# Substitutions in a minibinder against a GNAT family protein

The target is a GNAT family protein.

Target sequence: MPAKTPSPITLTGRHIRLEPLTMAHLPDLFVAGGGDEEIWRWQGGPTPTRQEDLGVTLREVLDEAERGATVPFAVILLTTGRAIGWSTYLDIEVDDERLEIGWTWYGREHWRTAVNSEAKLLLLTHAFEELGMGRVQLKTDHRNERSQTAIARLGARREGVLRRHRRRHDGTWRDTVYFSLLAEEWPAAKERLHTALAAVAQP

Starting binder sequence: SGKERAKLDEKVLAFLKEEVAEIIANGGAKTRKGVKAAEDVLWLAESFLKNVENSNADYSEEMPKEKIISQTKELIAILEELLK

The two are predicted to dock like this:
Amino acid sequence: MPAKTPSPITLTGRHIRLEPLTMAHLPDLFVAGGGDEEIWRWQGGPTPTRQEDLGVTLREVLDEAERGATVPFAVILLTTGRAIGWSTYLDIEVDDERLEIGWTWYGREHWRTAVNSEAKLLLLTHAFEELGMGRVQLKTDHRNERSQTAIARLGARREGVLRRHRRRHDGTWRDTVYFSLLAEEWPAAKERLHTALAAVAQP
Amino acid sequence: SGKERAKLDEKVLAFLKEEVAEIIANGGAKTRKGVKAAEDVLWLAESFLKNVENSNADYSEEMPKEKIISQTKELIAILEELLK
């Protein structure tokens, strides 16, 4: 079955919902991540200290999506109904049956919770099982050890490092580490995600 | 069912054992990557311990609740020692 182009849809789990990202999410997103340098350390711009600053970044994300290059999702915490971050399908190549999951952040209080594991479960299940992708890639800054550890824990394979790949906003140069997960590897990765969720999620 | 929950808890314990073994095989918490991995798994193990302690699942005779608790505590102790 040929791969399908991702579209803005809602994916619902037990702890979060992923819904199409819009400007209406901005106030919640600022509450979740505004002013927190740890969240924005590895992002492409400075920490937003005002809602308007985050609004500029969000507009840029949405402009990219309007051009059809990406599909960004707001991460909604089901217990509160609030948007607490976002995550994105990008580098979408349907003819090659591949995409990337990236441009991801959550409010820091949601780190080491069910949020990241369930977001990845929802996005990867949709990509492999509904969209028919053969490959999902993930990438991160070579200095971002947290992200590298989280990606590796999915069972994704480290493929290499692109040296001097992008300029960081502080003028230094980033090397980018690439990982991939293949469709034939997904059943094992799915089991790992379910098990990690069971460790932290309780009735 | 309570039996299904008990089987899931057994799978979680096995998963935690594998994660700790992987950290040790990769040199323990001697690198920043190893420290981050150990901290993450410690948090998972502590969360799991609380969940099992509060559980009324129908655990098997081969893997009773108290055995799951004690083995999880052993993993926590290993991780805490690695992080010293």

All structures here are predicted, and every binding outcome is inferred from them rather than measured.

1. V41, in the binder's second helix, only grazes the target's R153. What does V41L do? The calculation disfavors it, so the starting sequence remains the working design. The variant cannot be placed on the target with confidence, which leaves no new contacts to interpret. The longer leucine may fit poorly where valine sat.

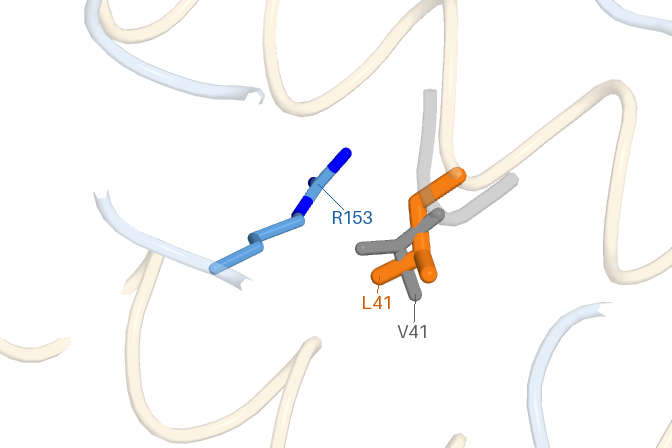
V41L beside the target's R153, with the old side chain in gray, the new one in orange and the target residue in blue. In every panel, a dashed line is a polar contact in that particular model; the text counts only contacts that most of the models share.

2. In the first helix, the binder's L8 rests against the target's A198. How does L8G fare? It is expected to hurt badly and is dropped. No reliable binding arrangement emerges. Glycine has no side chain to cover A198 and also tends to destabilize helices, so either effect could contribute.

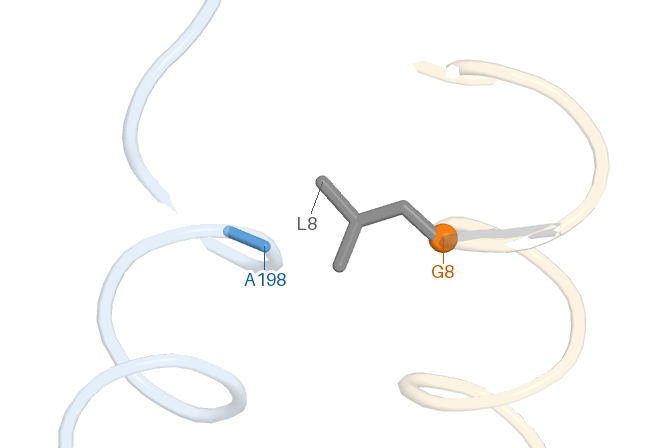
L8G near the target's A198, with the variant laid onto the earlier design's pose.

3. K11, also in the binder's first helix, forms a salt bridge with the target's E191. What follows from K11Y? This variant is disfavored by the calculation, and lysine stays. The modelled complex becomes uncertain. Tyrosine has no positive charge to offer the glutamate, making loss of the ion pair a plausible cause.

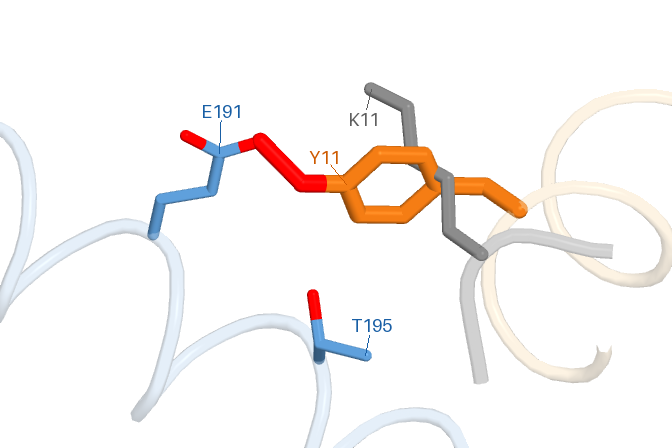
K11Y with the target's E191 and T195.

4. W43, in the binder's second helix, lies against the target's R112, T113 and V200. What is the effect of W43Y? The substitution is expected to hurt and is not kept. The prediction settles on no trustworthy placement for the binder, so there are no contacts to explain why this particular aromatic ring does worse.

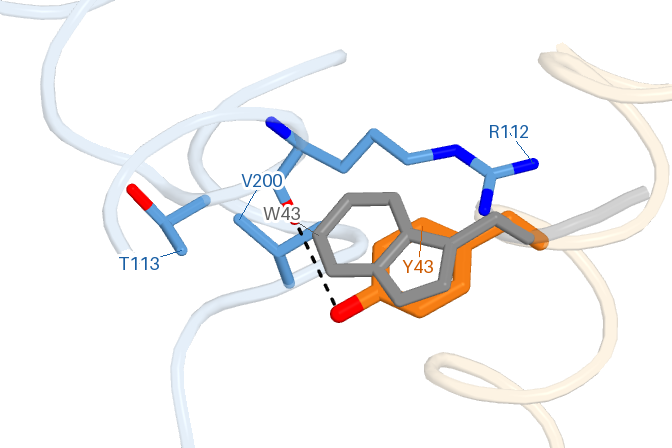
W43Y with the target's R112, T113 and V200.

5. One turn further along, the binder's S47 touches the target's V200. How does the calculation respond to S47W? It strongly disfavors the variant, and serine is retained. The binder no longer docks convincingly. A likely reading is that tryptophan needs far more room than this spot next to the end of a target helix provides.

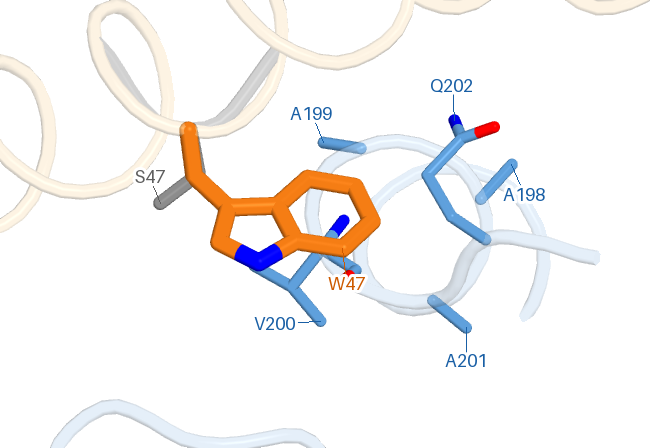
S47W laid onto the earlier design's pose, with the target's A198 through Q202.

6. I68 belongs to the binder's third helix and has no consistent contact with the target. Does I68M matter? It is expected neither to help nor to hurt, and the working design is unchanged. Methionine does not engage the target either, which probably accounts for the tie. Elsewhere, the binder's F15 loses touch with the target's A196 at no evident cost.

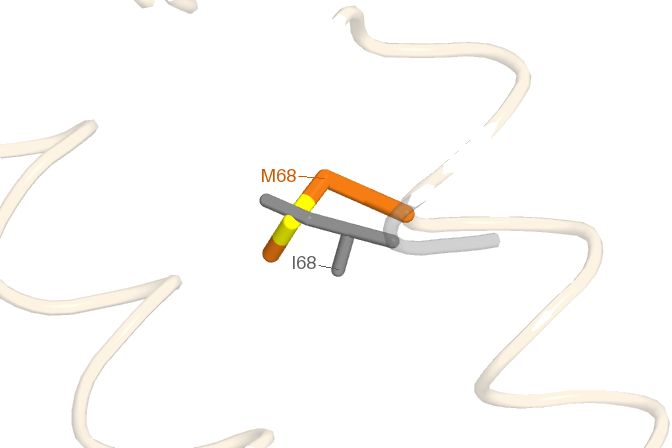
I68M, with no target residue close enough to be drawn.

7. K33, in the binder's second helix, leans on the target's E145. What happens with K33M? The calculation strongly favors it, and this variant becomes the working design. M33 still meets E145 and now also reaches the target's Q148 and T149. The lysine was not forming a salt bridge despite the nearby acid, so a flexible, uncharged side chain may settle against this helical surface without the cost of partly burying a charge.

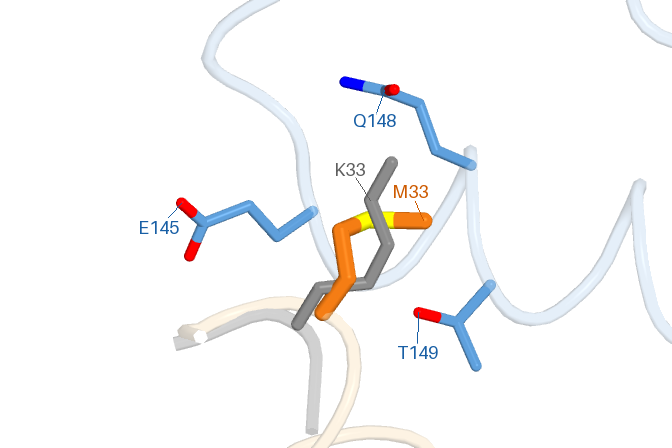
K33M with the target's E145, Q148 and T149.

8. D9, in the binder's first helix, makes no lasting contact with the target. What comes of D9F? The calculation is indifferent, so aspartate stays. The ring finds no steady partner, while the binder's F15 gains contact with the target's R192 and its S47 loses contact with the target's V200. Extra hydrophobic surface presumably offers little at a position outside the interface.

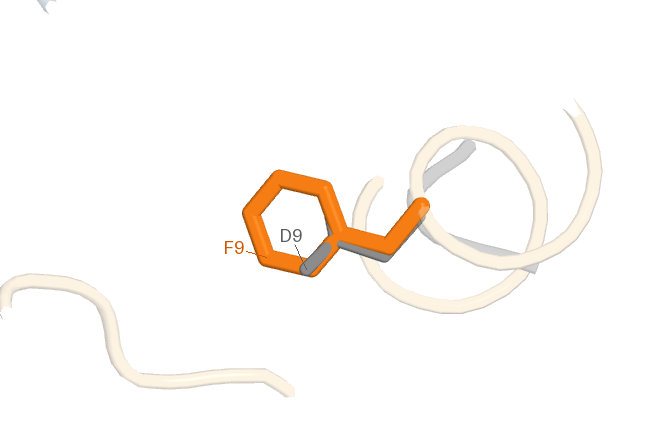
D9F, with no target residue near enough to show.

9. The binder's F15, in the first helix, sits against the target's T195 and A196. How does F15R compare with the working design? It is expected to help and is carried forward alongside K33M. R15 keeps T195, leaves A196 and lies along the target's R192, whose salt bridge with the binder's E19 disappears. Arginine's long chain may supply useful packing, but it also brings like charges together, so the contacts do not readily explain the gain.

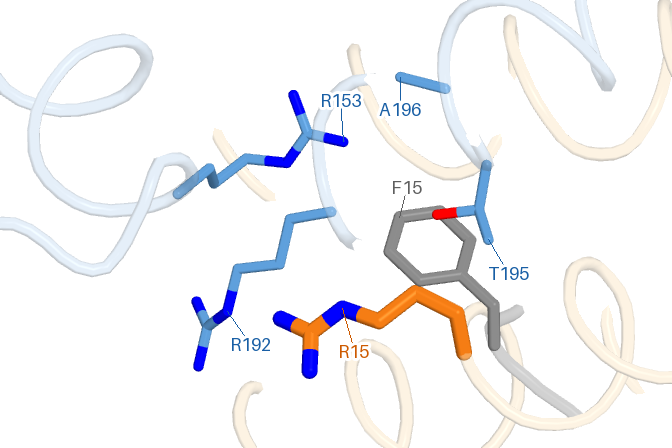
F15R with the target's R153, R192, T195 and A196.

10. E39, in the binder's second helix, pairs its charge with the target's R112. Where does E39Y lead? It is heavily disfavored by the calculation and is discarded. Tyrosine merely brushes R112, and the binder's S47 loses a hydrogen bond to the backbone of the target's A199. An aromatic ring can stack against arginine, but here it apparently cannot make up for the salt bridge.

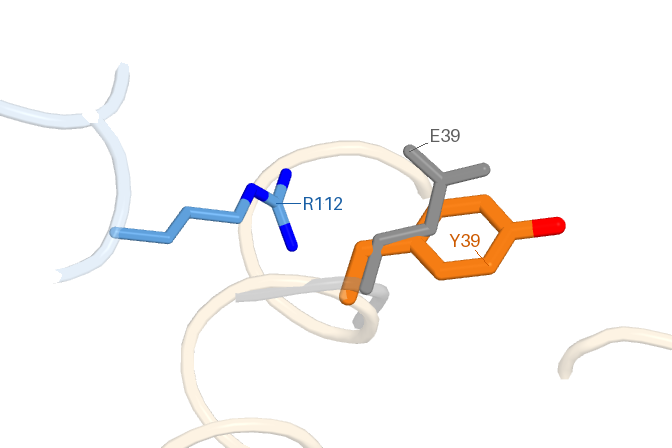
E39Y next to the target's R112.

11. The binder's K36, in the second helix, is in contact with the target's E145. What does K36F change? The substitution is favored by the calculation and joins K33M/F15R in the working design. F36 spreads across the target's E145, R146 and T149, and its broad ring probably covers their nonpolar portions better than lysine did. Other gains may contribute: the binder's D40 forms a salt bridge with the target's R153, its R5 hydrogen-bonds to the target backbone at A201, and its N51 meets the target's P203.

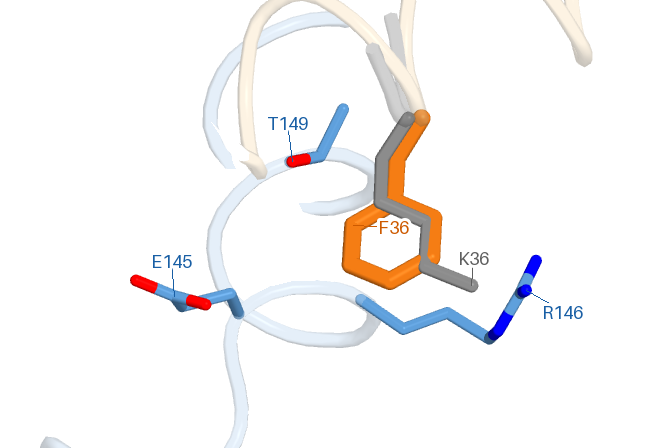
K36F with the target's E145, R146 and T149.

12. In the binder's second helix, W43 still spans the target's R112, T113 and V200. How does W43F turn out? The calculation has no clear preference, and tryptophan remains. F43 holds R112 and V200 but gives up T113. The binder's L44 picks up the target's A199, while its R5 and S55 lose their links to the target's A201 and P203, respectively. In this working design, the full bulk of tryptophan seems unnecessary.

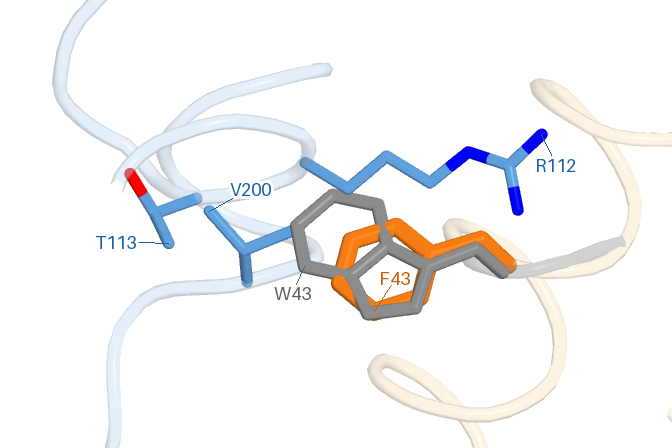
W43F with the target's R112, T113 and V200.

13. R32, in the binder's second helix, lies against the target's E145 and forms a salt bridge with it. What is expected of R32K? It should make little difference, and it is not adopted. K32 touches E145 without the salt bridge, and the binder's R5 loses its hydrogen bond to the target backbone at A198. This ion pair appears to contribute little, perhaps because water competes well for its charges.

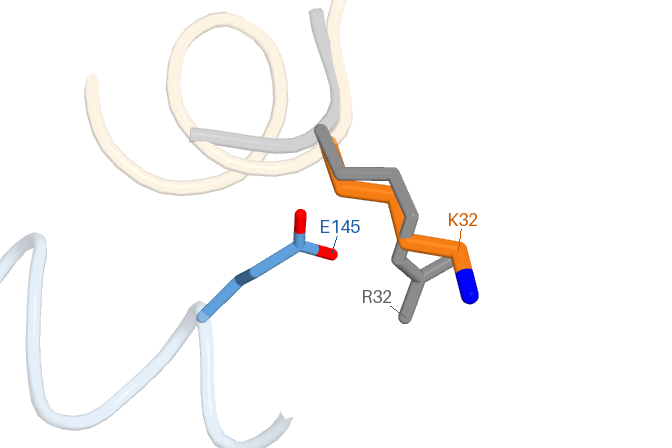
R32K beside the target's E145.

14. V12, in the binder's first helix, nestles among the target's T195, A198 and A199. What results from V12D? It is expected to hurt greatly, so valine is kept. D12 touches and hydrogen-bonds to T195 but leaves both alanines. The binder's L8 also loses A198, and its R5 loses its hydrogen bonds to the target backbone. New contacts, including a salt bridge from the binder's E22 to the target's R192, do not compensate. The likely problem is the cost of putting a charge against a largely nonpolar patch.

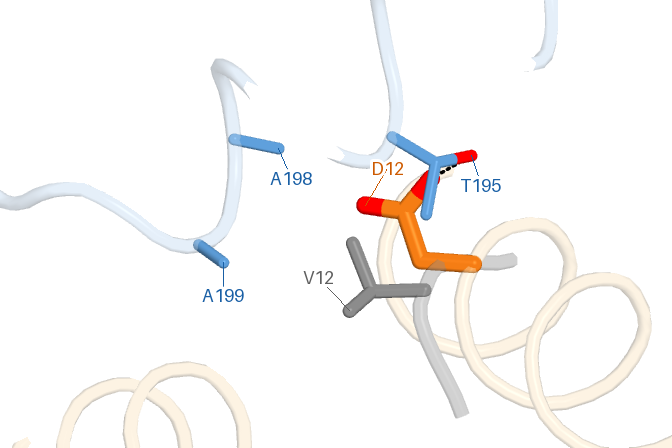
V12D with the target's T195, A198 and A199.

15. The binder's R15, in the first helix, touches the target's T195 and the like-charged R192. How is R15W judged? It is neither favored nor disfavored, and arginine stays. W15 contacts the target's T195 and A196, and the binder's E19 regains its salt bridge with R192. Among other shifts, the binder's R5 and N51 lose hydrogen bonds to the target backbone at A201. Gains and losses may cancel, and the tie suggests that position 15 does not require a positive charge.

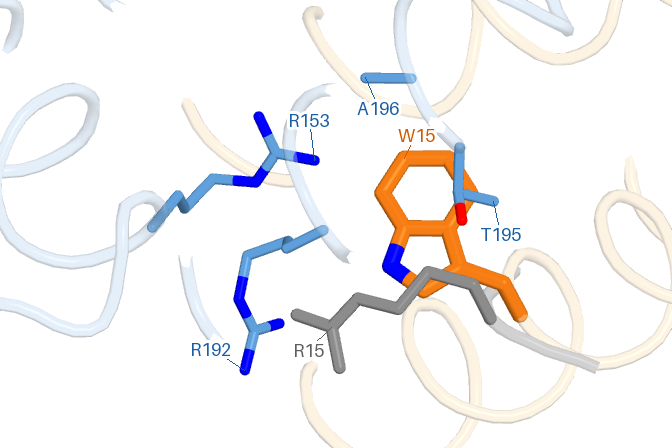
R15W with the target's R153, R192, T195 and A196.

16. D40, in the binder's second helix, makes salt bridges with the target's R112 and R153. What does the extra methylene of D40E bring? The predicted outcome is essentially unchanged, so the working design keeps aspartate. E40 preserves the bridge to R112 and rests against R153 without pairing charges. Either acid seems adequate, probably because both keep a negative charge near these arginines.

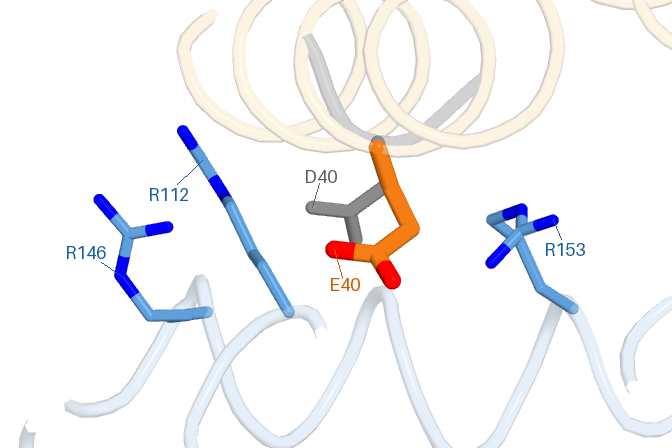
D40E with the target's R112, R146 and R153.

17. With the binder's second-helix W43 touching the target's R112, T113 and V200, what does W43H do? It is expected to be about neutral and is not carried forward. H43 contacts only R112, adding a hydrogen bond to its backbone. The binder's L44 and S47 gain contacts with the target's A199, while its R5, V12 and S55 lose some of theirs. The new interactions may offset the smaller ring. Why tyrosine alone fared worse is unresolved, though it was tried in the starting design, which may have been less tolerant.

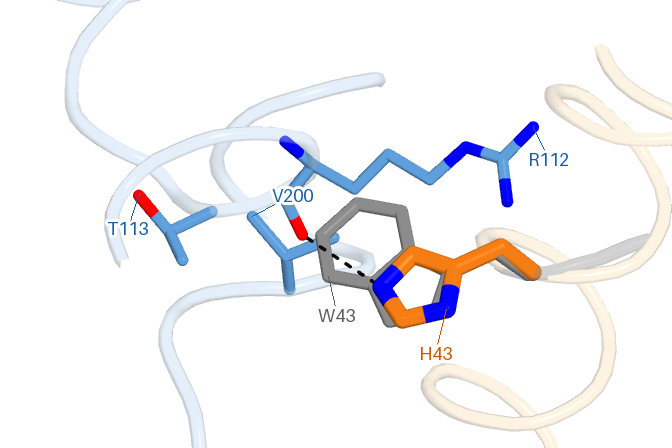
W43H with the target's R112, T113 and V200.

The best design overall carries F15R/K33M/K36F. The calculation strongly favors it over the start, and its interface is predicted with confidence.

Final binder sequence: SGKERAKLDEKVLARLKEEVAEIIANGGAKTRMGVFAAEDVLWLAESFLKNVENSNADYSEEMPKEKIISQTKELIAILEELLK

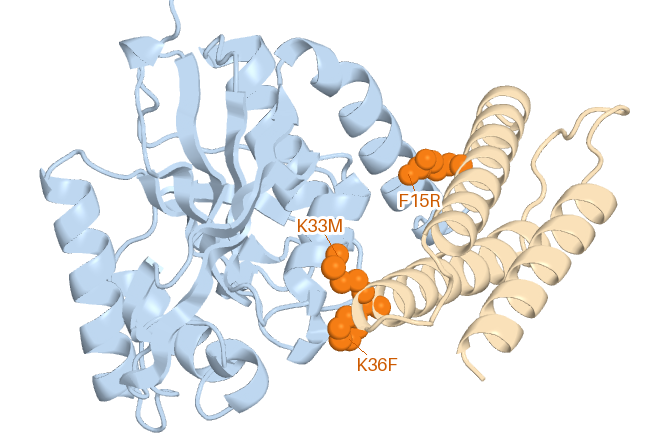
The final complex, with the target in pale blue, the binder in pale orange and the side chains of F15R/K33M/K36F as orange spheres.

What, then, does this target want from a binder? Along the target helix bearing E145, R146, Q148 and T149, the predictions favor sizeable nonpolar side chains over lysine, with methionine at binder position 33 giving the largest gain and phenylalanine at 36 adding to it. They also favor keeping the binder's aliphatic L8 and V12 against the target patch formed by T195, A198 and A199. Nearby, the binder's R5, F48 and N51 hydrogen-bond to the target backbone in the final model, though none of them was varied.

Opposite the target's R112 and R153, the predictions favor retaining the binder's acids, with glutamate at 39 and either aspartate or glutamate at 40. Other binder positions allow some choice in the final design: arginine or tryptophan at 15, arginine or lysine at 32, and tryptophan, phenylalanine or histidine at 43. The substitutions away from the interface, at 9 and 68, make no clear difference.

The binder changes that the predictions most disfavor are glycine at 8, aspartate at 12, tyrosine in place of the acid at 39 and bulky tryptophan in place of the small serine at 47. K11Y, V41L and W43Y are also expected to hurt, at least in the starting design.